How can a small helical protein hold on to a surface that mixes greasy side chains, charges of both signs and a glycine-containing loop? Nonpolar groups favor burial, while charges and backbone groups need partners to replace the water they lose. The surface here belongs to a type II toxin-antitoxin system MqsA family antitoxin from Piscirickettsia, possibly one domain of it, and the binder is a 67-residue minibinder.

Target sequence: MSNQQCPLCGEHTAVYETRESEYVYKGVKYSIPQPGLWCDSCDDAVIRPADRKASQKDRATAHAIIDGVLTPDEIKRARKVLKLTQAQAAEHFGGGVNAFSKYERGEIQIPKAVSLLLSLLVERTIALESLSAVAEHLTVEHSKFWARSGKLSLGLQRHVG

Starting binder sequence: SLEPLKDVVRYLIEQIEKAKSIKLADARFVFYNFLRDVGIERGASESYFRILDEMYAAYLKRIRELQ

Structure prediction before any mutation:
């Protein structure tokens, strides 16, 4: 433990460490781990550029959840499900050659249109794999299966009707 | 509501219109077939397919500009 002089209030009660810090985004409270020089006397912190960058992805994750779009980690997982490199994804979805790198680091938020399209593609890929597994196990009920499984439920379709 | 589809199609049209090569326009247009197939499978309305027709028209226009 190493107490330092707080540059804001002058007391020797500041410690450089990571603390859960509460923020507000569009009226919604969220908490993330935030490195900084935390002062117990003035209940504030010095957050330097490197400290802000260290929490960037966690902040982007919270903002994405509140905005109802894919988080940085969800974007990476979706891209991998579709078997696309970041360059290939940028070529198809647009936004520039570095777009997916920035989305996945939390530097910029994915556009809502791209988030919806990516979610739909992944959802359909998972549904097709589920149908294949059922068909493998239930040959006697094959005709009933195909009569019932001619339609798939998609998140986008659920909101249209 | 068709608003989510309209938003997706508007975004894709913008990306197609910005494409500086036929290869890039094709890469962005790949989603047309996907969205059409989803519409057919789900029994989507004629309005759904008219929105997709806007994307197809934008693609053809851009391809002609790039030739």
């Amino acid at each position: 433990m190493s107490n330092q002089q707080c540059p804001l209030c002058g007391e020797h009660t500041a410690v450089y460490e990571t603390r859960e810090s509460e923020y507000v985004y569009k009226g919604v409270k969220y908490s993330i781990p935030q490195p900084g020089l935390w002062c117990d006397s003035c209940d504030d912190a010095v957050i330097r550029p490197a400290d802000r960058k260290a929490s960037q992805k966690d902040r982007a994750t919270a903002h994405a959840i509140i905005d109802g779009v894919l988080t940085p980690d969800e974007i990476k997982r979706a891209r991998k499900v579709l078997k696309l490199t970041q360059a290939q994804a940028a070529e198809h979805f647009g936004g520039g050659v570095n777009a997916f790198s920035k989305y996945e680091r939390g530097e910029i938020q994915i556009p809502k249109a791209v988030s919806l399209l990516l979610s739909l593609l992944v959802e359909r890929t998972i549904a097709l794999e589920s149908l294949s597994a059922v068909a493998e196990h239930l040959t006697v009920e094959h005709s009933k299966f195909w009569a019932r499984s001619g339609k798939l439920s998609l998140g986008l379709q659920r909101h249209v009707g | 509501s068709l608003e989510p589809l309209k938003d997706v199609v508007r975004y894709l049209i913008e990306q197609i219109e910005k494409a500086k090569s036929i290869k890039l326009a094709d890469a962005r247009f790949v989603f047309y077939n996907f969205l059409r197939d989803v519409g057919i499978e789900r029994g989507a309305s004629e309005s759904y397919f008219r929105i997709l027709d806007e994307m197809y028209a934008a693609y053809l226009k851009r391809i002609r500009e790039l030739q």

All the structures are computed, so every effect on binding is a prediction rather than a measurement. Each round makes swaps in the binder and is compared with the baseline, the best design so far.

At the start, the binder's first helix lies against the target's A113, V114, L116 and L117 and reaches the loop at F93 and G94. Its second helix runs from the target's E91 and H92 across L117, L120 and L121 to R124. The third has no steady contact with the target.

What happens with P4->I and R28->F together? P4, in the first helix, grazes the target's L116, and R28, in the second, grazes its E91, H92 and G94. Predicted binding is weaker, and the pair is dropped. I4 packs on L116 and F28 on H92, F93 and G94, but the binder shifts, and its V8, Y11 and Q15 lose their contacts with the target's A113, P111 and G94, respectively. The new packing may not repay that disruption, though neither swap can be blamed alone.

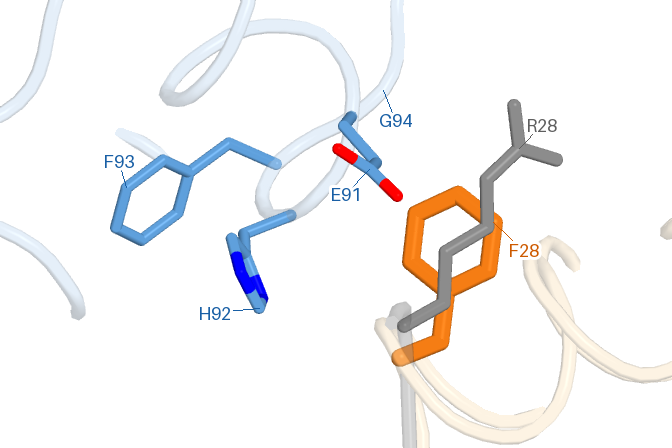
R28->F near the target's E91, H92, F93 and G94, with the old side chain gray, the new one orange and target residues blue. The close-ups each come from a single predicted structure, whose polar contacts are dashed; some don't hold up in repeat predictions, and the text doesn't count them.

What does L60->E do at a third-helix position with no steady target contact? Predicted affinity holds about level, so the baseline stays. E60 finds no partner either. The shifted pose pairs the binder's K23 with the target's E91 but brings the binder's R42 near the target's R124, and attraction and repulsion may offset each other.

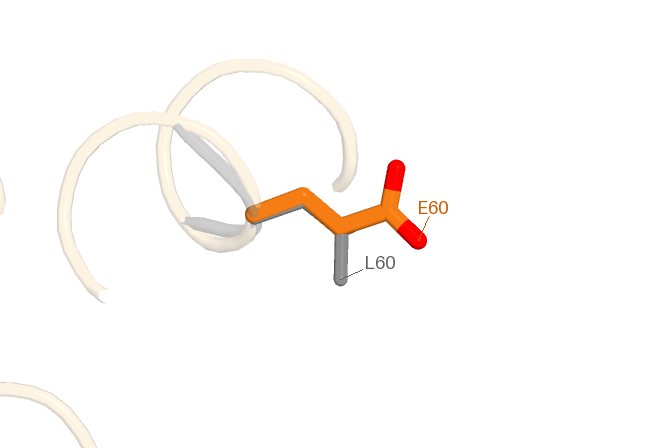
L60->E with the old binder laid onto the new pose and no target residue close enough to draw.

How does the second helix respond to F31->M and E41->R? F31 packs on the target's H92, F93, L117 and L121, while E41 forms a salt bridge with its R124. There is no clear predicted gain or loss, and neither swap is kept. M31 retains all but H92, suggesting that a flexible nonpolar chain can cover much of this patch. R41 puts like charges together, and the binder's V38 leaves R124. Those changes look unfavorable, so the contacts do not fully explain the tie.

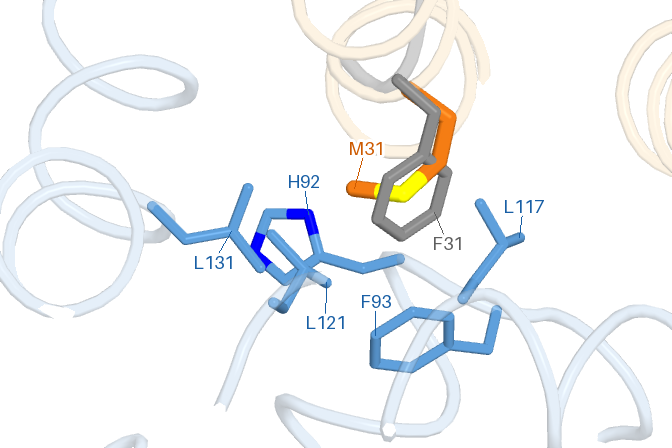
F31->M near the target's H92, F93, L117, L121 and L131, with the old binder laid onto the new pose.

Do S47->E and Y56->E matter, when both old residues sit in the third helix without steady target contacts? The pair is predicted to boost binding and enters the baseline. The pose moves, but neither glutamate gains a steady contact. An effect on overall charge or on the binder's own fold is possible; the contacts give no explanation, and the credit cannot be divided.

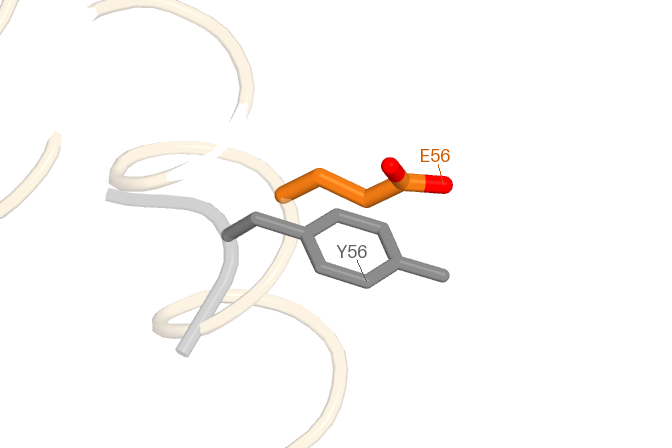
Y56->E, with no target residue close enough to draw.

What follows from V8->M and Q15->N in the first helix? In this baseline V8 packs on the target's A113 and Q15 on its G94. Predicted binding is essentially unchanged, and the swaps are left behind. M8 packs on L116 and L117 instead, while N15 hydrogen bonds to the backbone of F93. Each appears to trade one interaction for another of similar worth.

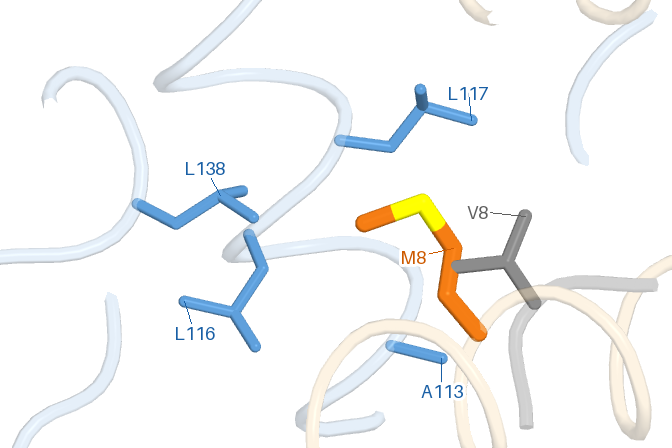
V8->M near the target's A113, L116, L117 and L138.

What about P4->M alone, replacing the proline that only brushes the target's L116? Predicted affinity increases sharply, and M4 joins the baseline. Methionine packs on L116, and the binder resettles with V8 on the target's L117 and K23 in a salt bridge with its E91, although Y11 leaves P111 and Q15 leaves G94. A long, flexible nonpolar chain probably suits the leucine. Isoleucine also reached L116 in the first round, so that round's predicted loss may reflect its branched shape or the accompanying R28->F.

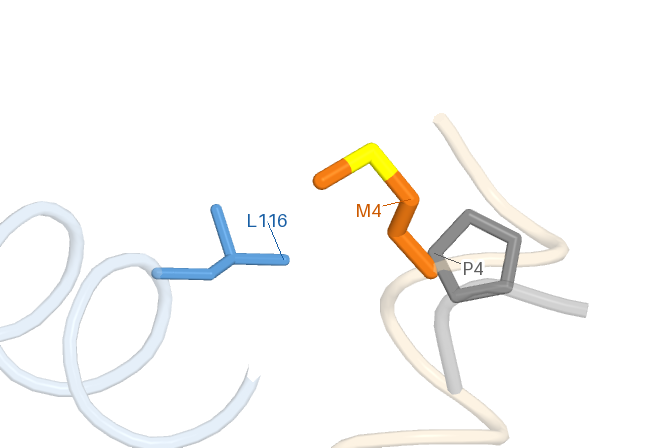
P4->M beside the target's L116, with the old binder laid onto the new pose.

Does N33->D change anything at a second-helix position without a steady target partner? The variant is predicted to bind about as well, and N33 stays. D33 only skims the target's S153, probably too lightly for the added charge to count.

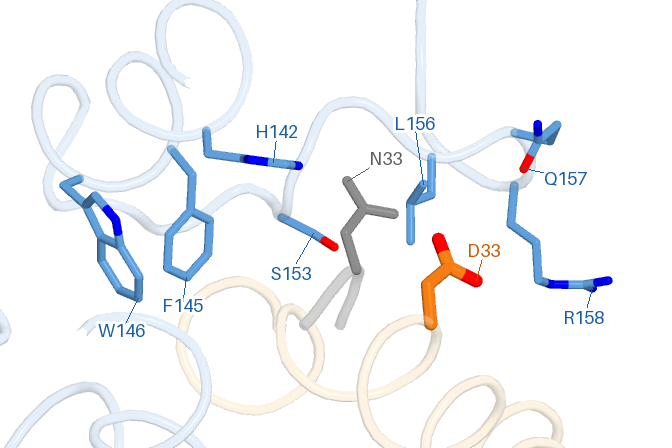
N33->D near target residues including F145, W146, S153 and R158.

What is the effect of D26->E, where the second-helix aspartate grazes the target's A147? Predicted affinity barely moves, and the baseline stands. The longer E26 keeps the charge but has no steady contact, which suggests that the touch on A147 contributes little.

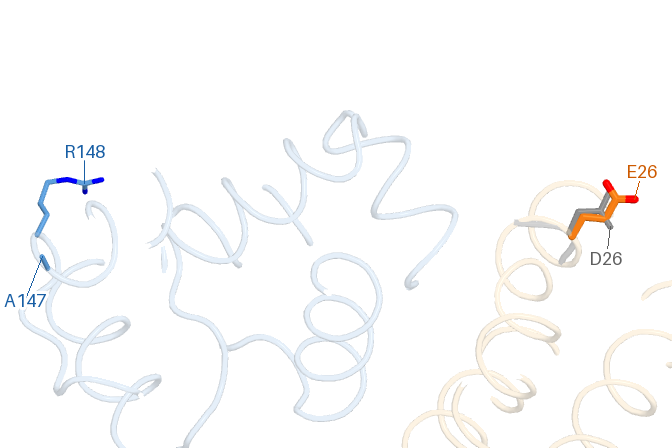
D26->E near the target's A147 and R148.

What if E56->K reverses the charge of a glutamate introduced earlier, still without a steady target contact? Predicted binding stays about the same, so E56 remains. K56 has no partner either. The earlier predicted gain therefore seems not to require a negative charge at this position.

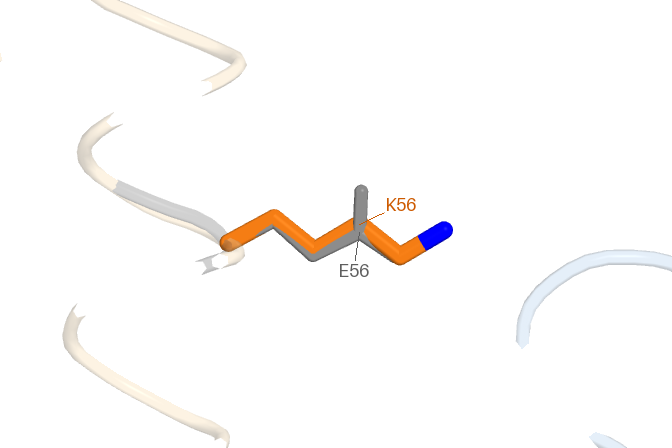
E56->K with the old binder laid onto the new pose and no target residue close enough to draw.

How does Y59->V fare, given that this third-helix tyrosine makes no steady contact with the target? It brings no appreciable predicted change and is not adopted. V59 also stays clear, so the interface presumably has little use for the ring.

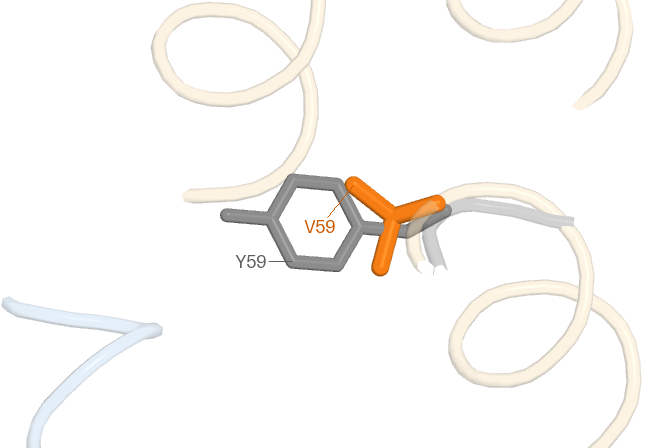
Y59->V with the old binder laid onto the new pose and no target residue close enough to draw.

What comes of Y11->E with F34->W? Y11, in the first helix, hydrogen bonds to the target's F93 backbone and packs on its A113 and V114. F34, in the second, packs on the target's L117, L120, L121 and R124. The result is a large predicted loss, and both are discarded. W34 keeps the same partners, but E11 retains only A113. New contacts from the binder's Q15 to G94 and its L60 to F145 do not compensate. A carboxylate in place of a ring on nonpolar surface is the likelier cause, though tryptophan's bulk could contribute.

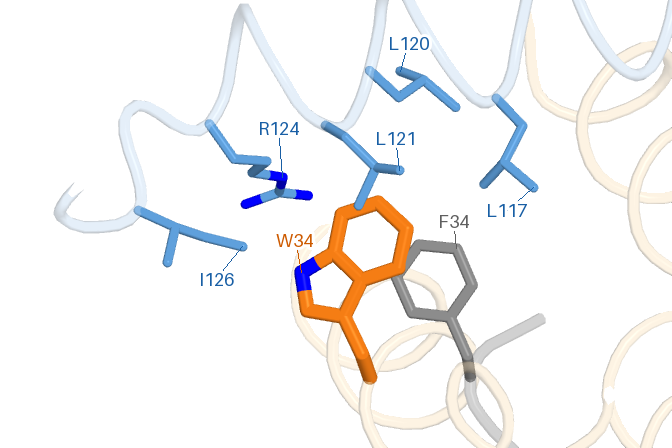
F34->W near the target's L117, L120, L121, R124 and I126.

Does D37->E alter things in the second helix, where the aspartate lightly touches the target's R124? Predicted affinity is much as before, and D37 is retained. E37 makes the same faint contact, so the extra reach apparently adds no useful charge pairing.

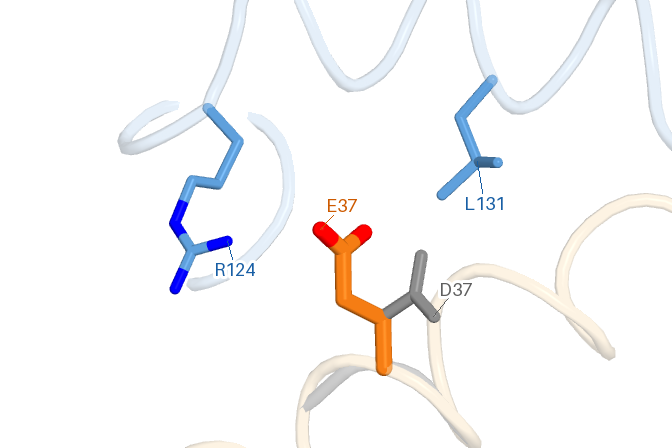
D37->E near the target's R124 and L131, with the old binder laid onto the new pose.

And E41->D, which shortens the side chain that forms a salt bridge with the target's R124? Predicted binding is again comparable, leaving the baseline as it is. D41 preserves the bridge, probably because the flexible arginine and a shift in pose can accommodate either length.

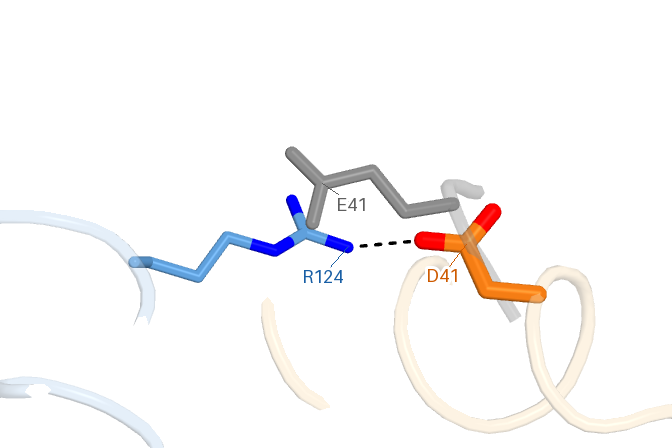
E41->D beside the target's R124.

What happens when Y11->E is paired with Y59->L? Y11 holds the target's F93 backbone, A113 and V114, while Y59 has no steady contact. The pair is predicted to diminish binding greatly and is rejected. The binder cannot be placed with confidence, so no new contacts can be read. Since position 59 tolerated valine and Y11->E has now appeared in two large predicted losses, suspicion falls on E11.

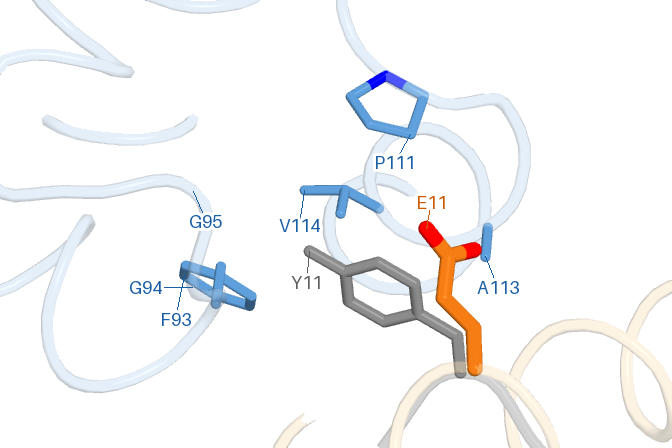
Y11->E near the target's F93, G94, G95, P111, A113 and V114, with the variant laid onto the earlier design's pose.

What does R28->Y do by itself? In the current baseline, R28 hydrogen bonds to the backbone of the target's E91. Predicted affinity decreases steeply, so arginine stays. Y28 packs on the target's H92 and G94 but gives up the hydrogen bond. A backbone carbonyl at the end of a helix plausibly suits a long, positively charged donor better than a rigid ring, which also fits the earlier predicted loss involving phenylalanine.

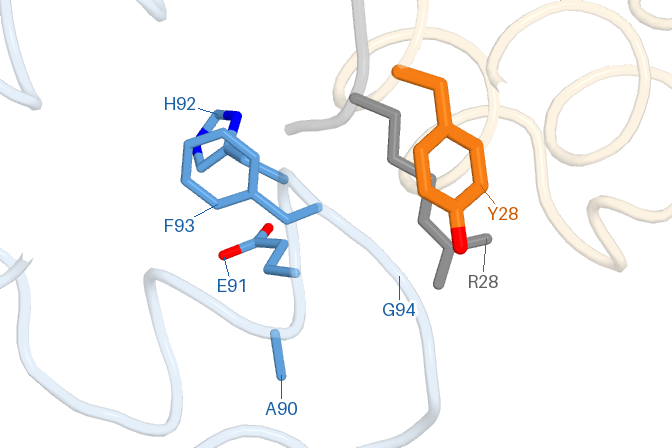
R28->Y near the target's A90, E91, H92, F93 and G94.

How do Y11->L and L24->K compare with the residues they replace? Y11 spans the target's F93 backbone, A113 and V114, and L24, in the second helix, packs on its E91. This variant is predicted to bind far worse and is set aside. L11 touches only A113, and K24 has no steady contact despite a charge opposite to that of E91. Leucine lacks tyrosine's reach and hydrogen-bond donor, but lost packing at position 24 may share the blame.

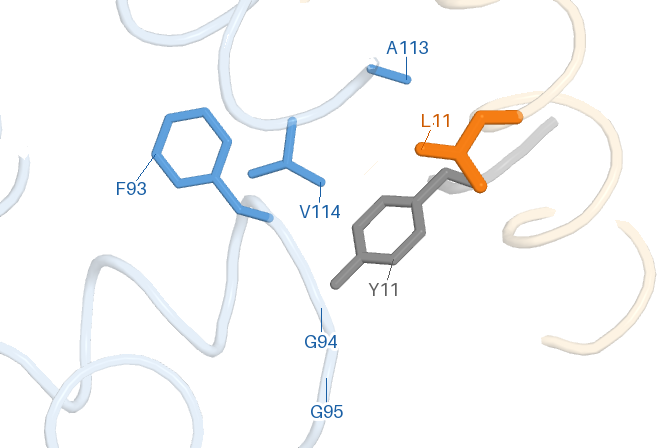
Y11->L near the target's F93, G94, G95, A113 and V114.

What is the outcome of D7->E with Y11->W? D7, in the first helix, grazes the target's A113, while Y11 has its backbone hydrogen bond and its packing on A113 and V114. Predicted binding is about equal, so the baseline is kept. E7 still only grazes A113. W11 preserves tyrosine's contacts and adds the target's P111, while the binder's Q15 packs on G94 and hydrogen bonds to the G95 backbone. Tryptophan likely works because it too combines a broad ring with a donor, though the added contacts bring no clear predicted gain.

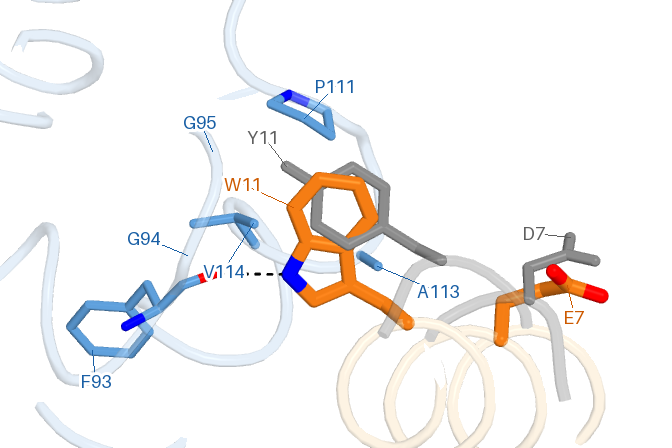
Y11->W and D7->E near the target's F93, G94, G95, P111, A113 and V114.

The best design overall carries P4->M, S47->E and Y56->E. It is predicted to bind far better than the start, and its modeled interface is confident.

Final binder sequence: SLEMLKDVVRYLIEQIEKAKSIKLADARFVFYNFLRDVGIERGASEEYFRILDEMEAAYLKRIRELQ

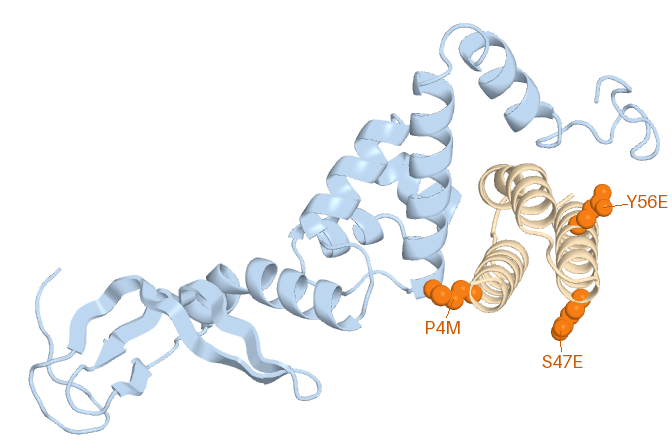
The whole final complex, with the target pale blue, the binder pale orange and side chains that differ from the start as orange spheres.

What, then, does this target want from a binder? The predictions favor nonpolar coverage of its leucine-rich helix: methionine at binder position 4 against L116, V8 and L12 against L117, and F31 and F34 across the patch from F93 to L121. Methionine at 8 or 31 appears tolerable in the pairs tried. At the target's loop, they favor side chains that can hydrogen bond to backbone, namely tyrosine or tryptophan at binder position 11 for F93 and arginine at 28 for E91.

The binder's L24 and A27 pack beside the target's E91 and H92. Salt bridges from binder K23 to E91 and from an acid at 41 to R124 flank the interface, although the latter seems dispensable. The predictions also favor keeping the third-helix pair E47 and E56, for reasons the contacts leave open, while the swaps tried at 26, 33, 37, 59 and 60 make little difference. They argue against an aromatic ring at 28 and, from paired swaps only, against glutamate or leucine at 11, all of which leave the design without a hydrogen bond to the target's backbone that the best binder makes.